# Tuning a nanobody against a TIM-barrel protein

The surface this nanobody covers is mostly helical, with an adjoining loop and strand, and it mixes nonpolar side chains with positively charged ones. It belongs to a TIM-barrel domain-containing protein from Lactobacillaceae, and the sequence shown may be a single domain. All structures and binding outcomes here are computational predictions, and none was measured by experiment.

Target: MHLAYATQTFKALTPYRKTVVAEAVNQGLPAQRPLFMHYPDDDGTYDIQYEYLFGRDLLVAPVYRPGKQAWSTYLPKDNWVHLWTGEHFTGGDTVEVQAPLGQMPVFYRADSAFASLFEKIGAKH

Starting nanobody: QVQLVESGGGLVQPGRSLRLSCAASGYPLFGLMIAWYRQAPGKQRELVASIFLGDVTEYADSVKGRFTISRDNGKNTVYLQMNSLKPEDTAVYYCNVEFTDYWGQGTQVTVSS

Folding the sequences together gives this model.
Amino acid sequence: MHLAYATQTFKALTPYRKTVVAEAVNQGLPAQRPLFMHYPDDDGTYDIQYEYLFGRDLLVAPVYRPGKQAWSTYLPKDNWVHLWTGEHFTGGDTVEVQAPLGQMPVFYRADSAFASLFEKIGAKH
Amino acid sequence: QVQLVESGGGLVQPGRSLRLSCAASGYPLFGLMIAWYRQAPGKQRELVASIFLGDVTEYADSVKGRFTISRDNGKNTVYLQMNSLKPEDTAVYYCNVEFTDYWGQGTQVTVSS
Repeated sequence: MHLAYATQTFKALTPYRKTVVAEAVNQGLPAQRPLFMHYPDDDGTYDIQYEYLFGRDLLVAPVYRPGKQAWSTYLPKDNWVHLWTGEHFTGGDTVEVQAPLGQMPVFYRADSAFASLFEKIGAKH
Repeated sequence: QVQLVESGGGLVQPGRSLRLSCAASGYPLFGLMIAWYRQAPGKQRELVASIFLGDVTEYADSVKGRFTISRDNGKNTVYLQMNSLKPEDTAVYYCNVEFTDYWGQGTQVTVSS
């Protein structure tokens, strides 16, 4: 993960990160969540080892195998948008996405209250 | 609820190293932004280093290249490795969970001949 892109994304996510911390502090919800926590009826989420939610609205698929250029990501049934490319997915399926240099694959829920923030972050790189 | 305990401070000569620890109990730190701050006498508390998911780190310009923040999720602990210490690094060092009032009690670092 390239430091410059992650740092800029991290700072831009401040309004969203505040809600994640508030949920952690006030409700005991973990900031990093297994997919089945919010998609318990989706059998495809129960064997996922490397994907997680950051809060309710961001799905993160960290690159764990150096040298891979394409990344297989399971998306639960929902309306997802690839943060970096803007591509839309309806979920319930595994998708293959490129792992751009210095950018971890991240998807946001299209229905999120923060969708406009996420779109802006992705448009700026 | 969350309890943070800083340790590893002390009196050292310029050019030496110290490693600070921030051990947490009551809540796992991974997935949250953990930061080290410092406060010298008569000065405002300032950010020194922070660490977030995926080991994304940020450093104050005054410590870049000399300090390294890291974490051990198995021990629920965040570290600050401080190399090439200078007298201006003298301060009480605190760890904090971003956007919260959760602070440790602080650990004194004194760099003096």

Residues are numbered sequentially along each chain, without an antibody numbering scheme. At the start, the binder's CDR3 loop lies along a helical stretch of the target: binder F99 rests against T14, R17, K18 and V21, and binder E98 forms a salt bridge with R17. CDR1 reaches target F10, R17, A24 and L29, while CDR2 meets target A6, T7, F10, K11 and F54.

Every swap is in the binder. Each mutant is built from and compared with the working design, the best one so far.

## 1. T57->I

T57->I ranks about the same as the starting nanobody, which remains the working design. This CDR2 threonine only grazes target L3 and T7, and isoleucine does likewise. Extra nonpolar surface probably earns little where it cannot be buried.

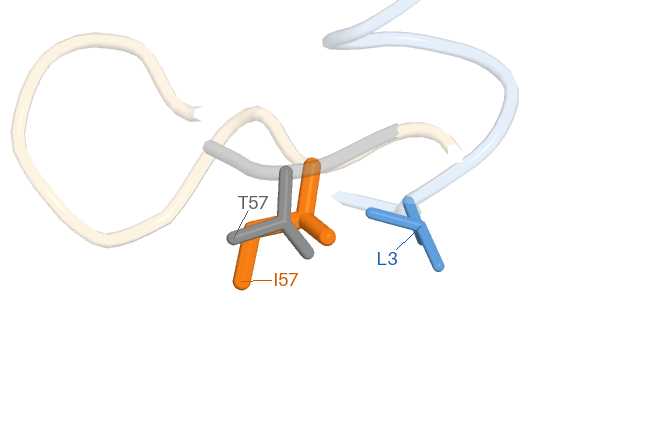
T57->I beside target L3, with the old side chain gray, the new one orange and target residues blue. Each close-up shows one of several predicted models, with close polar atoms joined by dashes; the text goes by what most predictions agree on, which may be fewer bonds.

## 2. E98->F + T100->I

E98->F + T100->I ranks worse and is set aside. In CDR3, E98 pairs with target R17, and T100 brushes target V21 and V25. The model cannot place the mutant reliably. Phenylalanine cannot form the salt bridge, but this comparison alone does not separate the swaps.

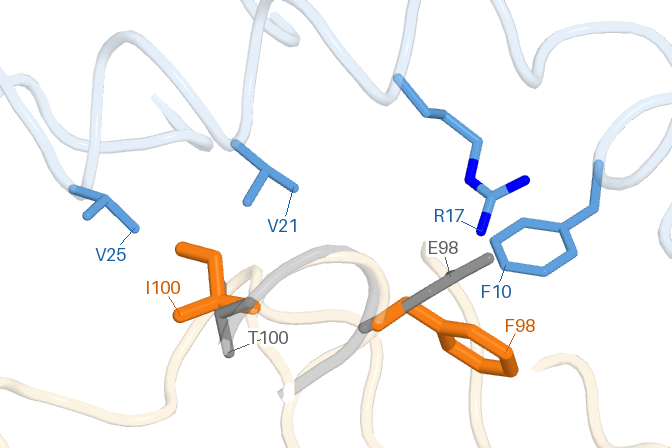
E98->F + T100->I overlaid on the earlier pose, near target F10, R17, V21 and V25.

## 3. T100->I

T100->I alone is a far better predicted binder and becomes the working design. Isoleucine settles against target V21 and V25, plausibly because it offers these valines hydrocarbon where threonine has a hydroxyl.

The interface also shifts. Binder V2 and Y27 gain contact with target V25, and binder P28 with target G28. Binder Y27 loses its hydrogen bond to the target L29 backbone, E58 its salt bridge to target K11, and Y102 its contact with target V25.

Mutant 2 differs from this one only by E98->F, so that swap accounts for its poor showing.

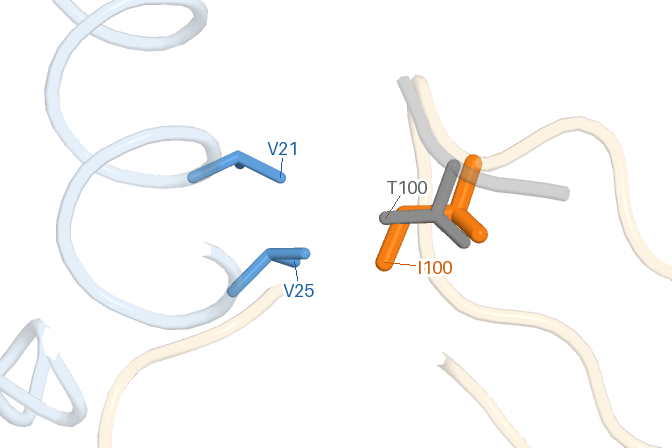
T100->I beside target V21 and V25.

## 4. L53->Y + E98->D

L53->Y + E98->D is strongly disfavored by the calculation and is dropped. Binder L53, in CDR2, nestles against target Q32, Y52 and F54, while E98 holds target R17. No dependable binding geometry emerges. Tyrosine may crowd the leucine's site, or the shorter aspartate may fall short of the arginine.

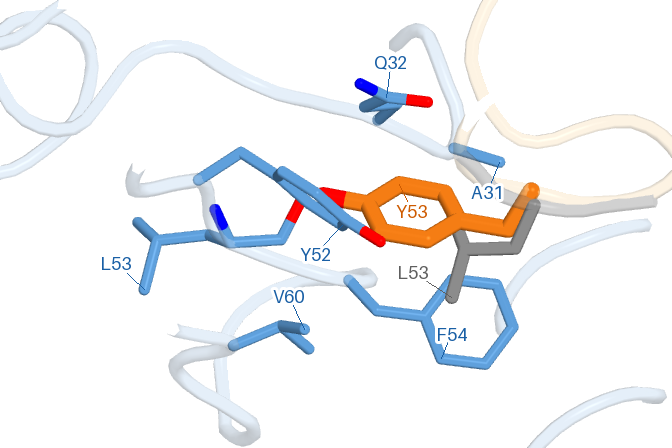
L53->Y overlaid on the earlier pose, among target Q32, Y52 and F54.

## 5. G54->E + F99->W

With G54->E + F99->W, the nanobody is much less likely to bind, by the model, and neither swap is kept. The backbone of CDR2 G54 hydrogen-bonds to target Q32, and F99 lies across the target helix from T14 to V21. The mutant's position is uncertain. Glutamate restricts backbone shapes that glycine allows, and tryptophan needs more room than phenylalanine, so either could be responsible.

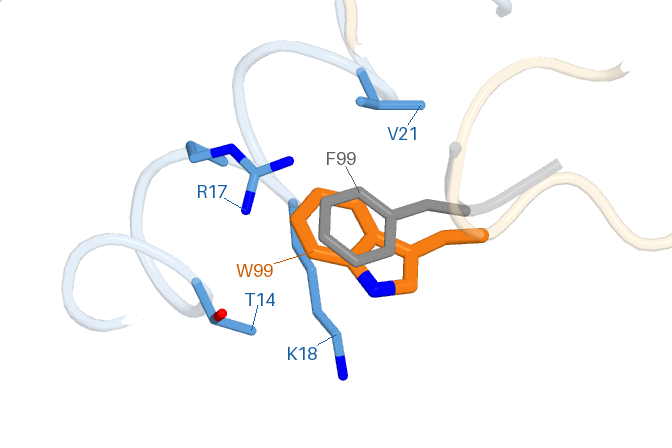
F99->W beside target T14, R17, K18 and V21.

## 6. L53->G

L53->G ranks far worse, leaving the working design unchanged. Glycine removes the whole side chain that meets target Q32, Y52 and F54, and the model no longer settles on a complex. Lost nonpolar packing is the likely cause, perhaps with added loop flexibility.

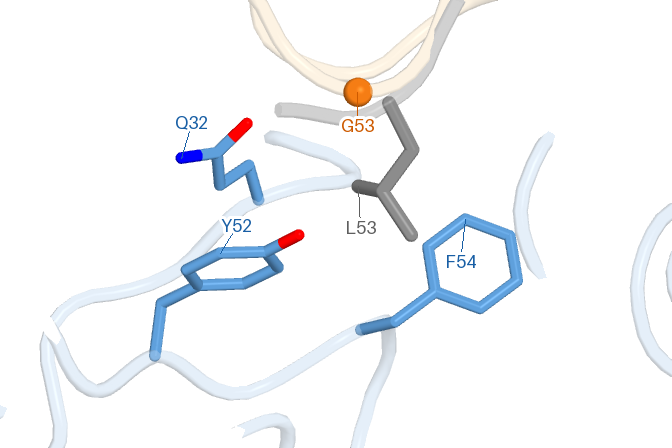
L53->G overlaid on the earlier pose, facing target Q32, Y52 and F54.

## 7. F30->Y

F30->Y is expected to hurt greatly, so phenylalanine stays. This CDR1 residue leans on target Q32 and makes backbone-to-backbone hydrogen bonds with target A31 and Q32. The tyrosine mutant has no trustworthy placement. Its hydroxyl may be hard to accommodate, though the contacts do not show why so small a change costs so much.

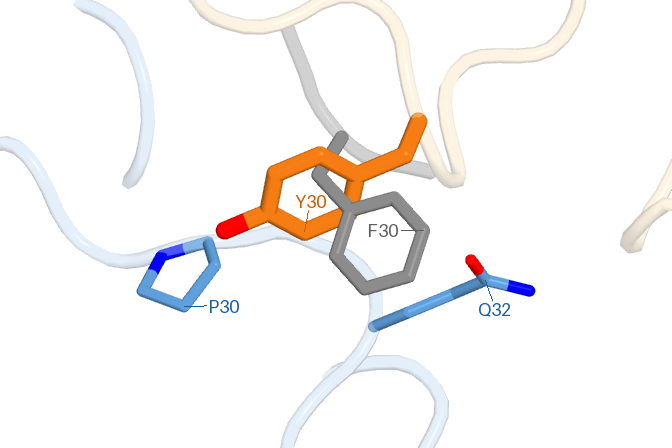
F30->Y beside target P30 and Q32.

## 8. L32->I

L32->I makes a much poorer predicted binder and is discarded. CDR1 L32 fits against target V21, A24 and A31, where helix meets loop. With isoleucine, the docking becomes doubtful. The two residues are isomers, but isoleucine branches next to the backbone, which suggests that shape matters here beyond hydrophobicity.

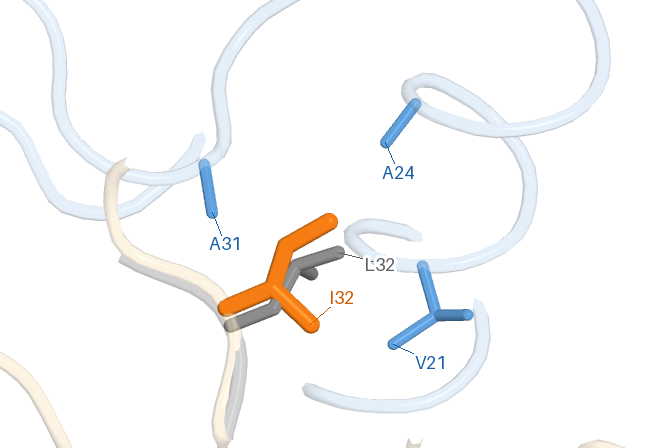
L32->I among target V21, A24 and A31.

## 9. G26->D + V56->T

The calculation heavily disfavors G26->D + V56->T, and the working design stands. CDR1 G26 skims target V25, and CDR2 V56 contacts target L3. The new interface cannot be read with confidence. Both swaps put polar groups near nonpolar partners, so either may carry a cost.

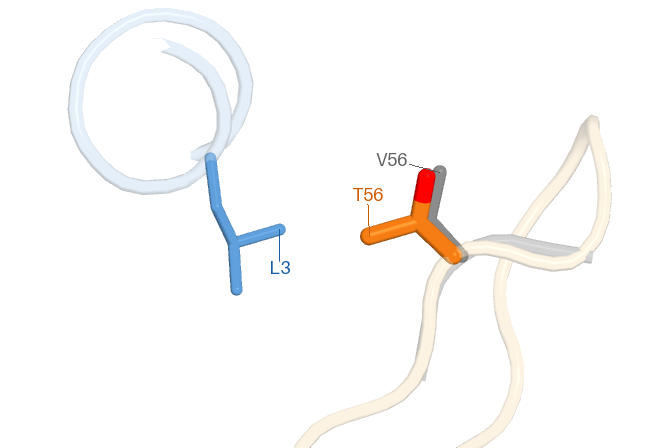
V56->T overlaid on the earlier pose, near target L3.

## 10. F30->L + V56->Y

F30->L + V56->Y ranks better, and both swaps enter the working design. L30 keeps the backbone hydrogen bonds to target A31 and Q32 and still rests on Q32. Y56 meets target L3, as valine does. Elsewhere, binder V2 loses contact with target V25.

These contacts do not explain the gain, and neither swap can take sole credit. Position 30 evidently does not need an aromatic ring.

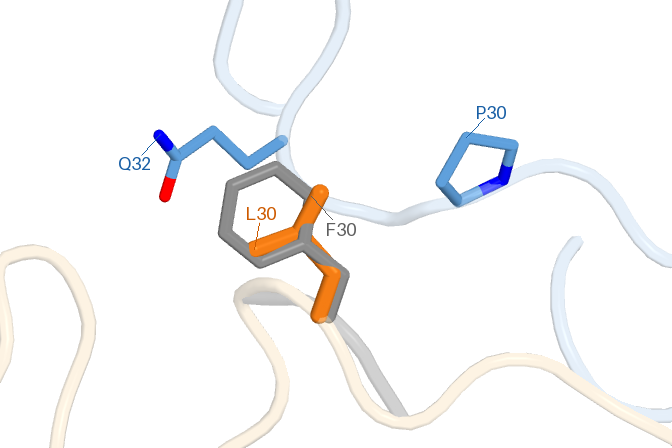
F30->L beside target P30 and Q32.

## 11. L53->F

L53->F ranks much worse and is not retained. An aromatic ring might seem a natural partner for target Y52 and F54, yet the model finds no convincing arrangement. Since glycine also fares badly, the site beside these residues and target Q32 appears to need a side chain of leucine's size and shape.

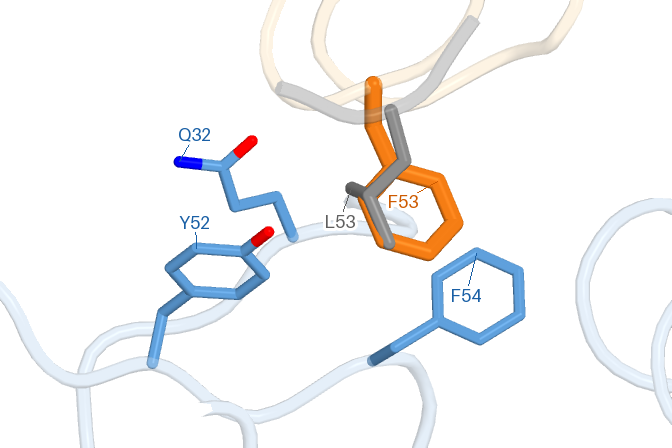
L53->F overlaid on the earlier pose, facing target Q32, Y52 and F54.

## 12. P28->D + G31->R

P28->D + G31->R is expected to hurt badly, and both are left behind. In CDR1, P28 sits against target G28 and P30, while G31 lightly touches target A31, Q32 and F54. The mutant's placement is unresolved. Losing proline's rigid ring or forcing arginine into glycine's space could each disturb the meeting of the two loops.

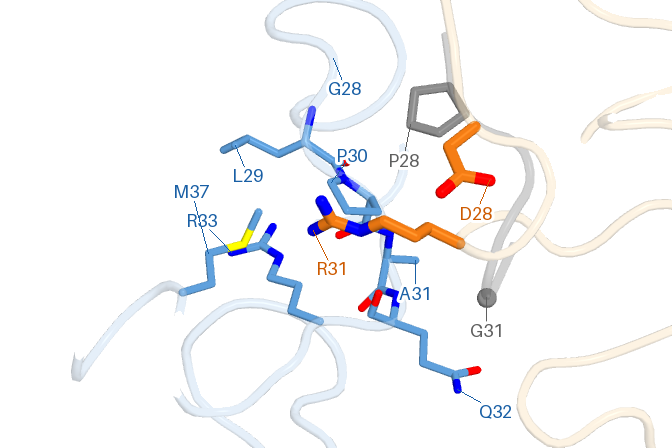
P28->D + G31->R overlaid on the earlier pose, along the target loop from G28 to R33.

## 13. L32->V + L53->F

L32->V + L53->F is a far poorer predicted binder, so both leucines remain. L32 contacts target V21, A24 and A31, and L53 contacts target Q32, Y52 and F54. The mutant yields no reliable complex. L53->F does comparable damage alone, so this result says little about valine at position 32.

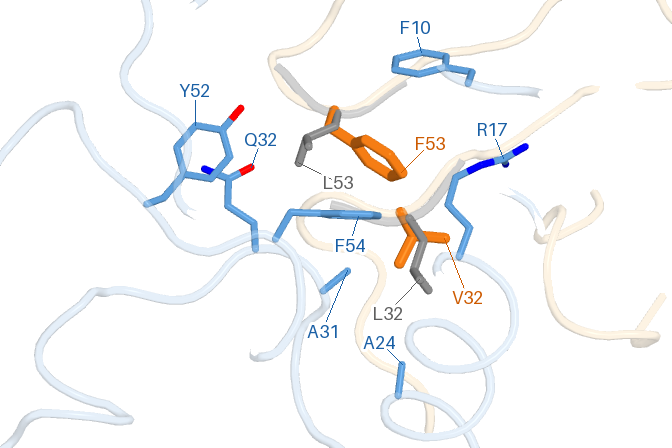
L32->V + L53->F overlaid on the earlier pose, near target A24, A31, Q32, Y52 and F54.

## 14. L30->T

L30->T leaves the nanobody far less likely to bind, by the model, and is rejected. Threonine has the backbone atoms to bond with target A31 and Q32, but the model cannot position the mutant securely. Together with the tyrosine result, this suggests that those bonds depend on a fully nonpolar side chain resting against Q32.

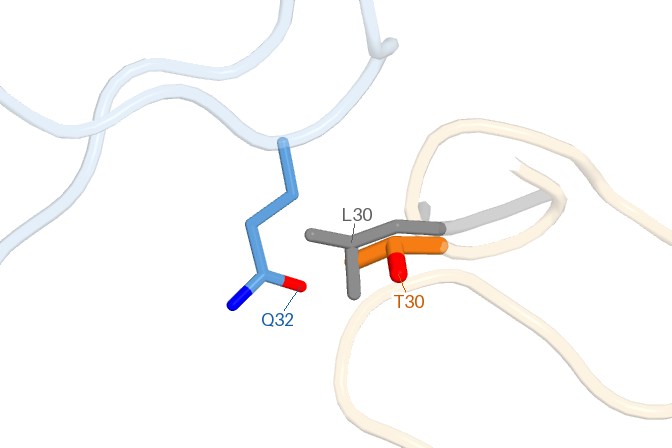
L30->T overlaid on the earlier pose, beside target Q32.

## 15. L30->N + F99->M

L30->N + F99->M ranks far worse and goes no further. The mutant's binding mode is unclear. Asparagine brings a polar amide to the contact with target Q32, while methionine replaces the flat ring on target T14, R17, K18 and V21 with a flexible chain. Either could contribute.

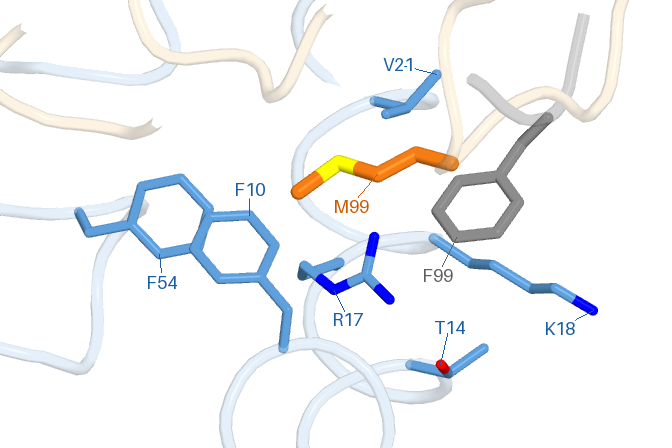
F99->M near target F10, T14, R17, K18 and V21.

## 16. Y27->F

Y27->F is favored by the calculation and joins the working design. In CDR1, tyrosine presses against target A24 and V25, whereas phenylalanine only brushes them. Neighboring binder P28 gains contact with target A24. The hydrogen bond from Y27 to target L29 has been absent since mutant 3, so the hydroxyl may be dispensable. A slight resettling of the loop could explain the gain, but the contacts leave this open.

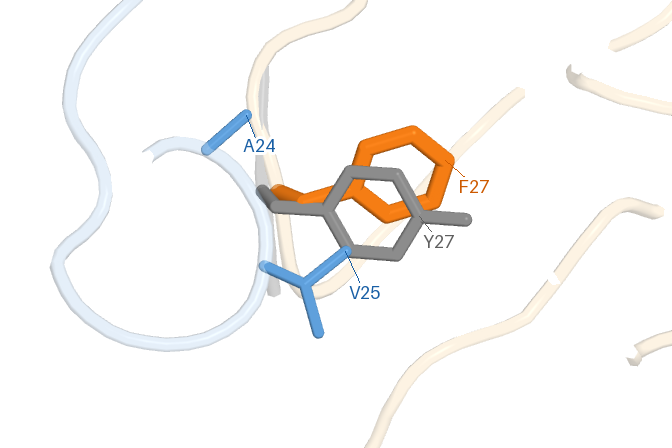
Y27->F beside target A24 and V25.

## 17. I100->Y

I100->Y is expected to hurt, and isoleucine is kept. Tyrosine holds on to target V25 but loses V21. Binder F27 gains firmer contact with target V25, while binder P28 loses target A24. Isoleucine seems to suit this spot because it spans both valines, which neither threonine nor tyrosine does well.

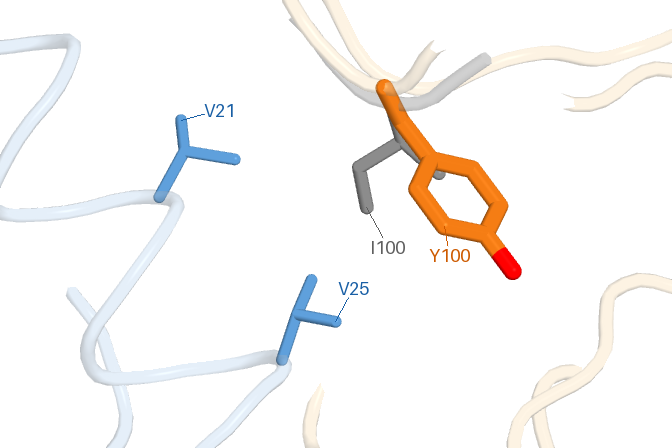
I100->Y beside target V21 and V25.

## 18. P28->V + Y56->R

P28->V + Y56->R ranks far worse, and the working design is unchanged. P28 lies against target A24, G28 and P30, whereas Y56 by now has no consistent target partner. The model gives no firm placement for the mutant. Losing proline is the more obvious suspect, but an effect of arginine's charge cannot be excluded.

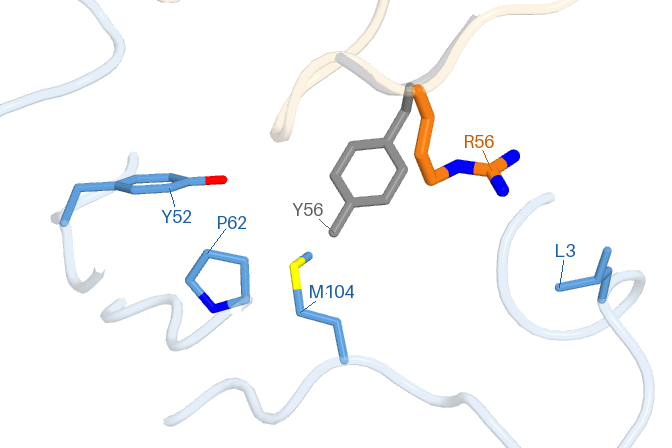
Y56->R overlaid on the earlier pose, near target L3, Y52, P62 and M104.

## What this target wants from a binder

The best design is mutant 16, which carries Y27->F + F30->L + V56->Y + T100->I. It ranks far better than the start, and its interface is predicted with confidence.

Final nanobody: QVQLVESGGGLVQPGRSLRLSCAASGFPLLGLMIAWYRQAPGKQRELVASIFLGDYTEYADSVKGRFTISRDNGKNTVYLQMNSLKPEDTAVYYCNVEFIDYWGQGTQVTVSS

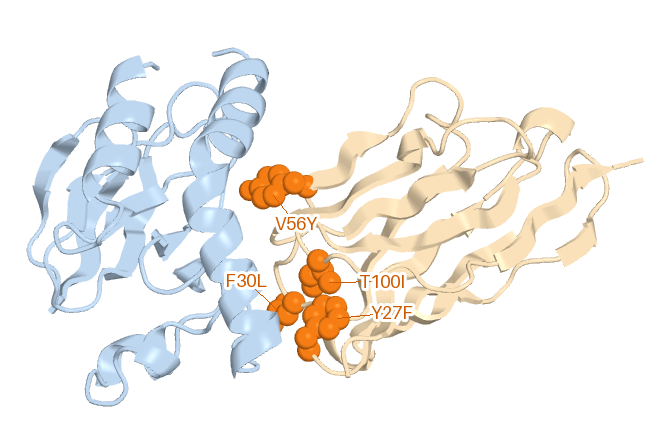
The final complex, with the target pale blue, the binder pale orange and side chains that differ from the start as orange spheres.

Along the target helix, the predictions favor a branched nonpolar residue at binder position 100, with isoleucine covering V21 and V25. Beside it, binder F99 spans target T14 to V21, and binder E98 pairs with target R17. Framework V2 also meets target V25.

At the target loop, they favor binder P28 against A24, G28 and P30, and a nonpolar residue at position 30, whose backbone bonds to A31 and Q32. Leucine is preferred to isoleucine at position 32, and phenylalanine to tyrosine at 27. Target F10, Y52 and F54 are covered by binder M33, F52 and L53, with leucine the best residue tried at 53.

The predictions disfavor hydroxyl-bearing residues at binder positions 30 and 100, a much smaller or aromatic residue at 53, and phenylalanine in place of E98. Evidence for keeping P28, F99 and the glycines at 26, 31 and 54 is weaker, because they change only in paired swaps. Overall, the model favors nonpolar side chains closely matched in shape to their sites, alongside the salt bridge and backbone hydrogen bonds.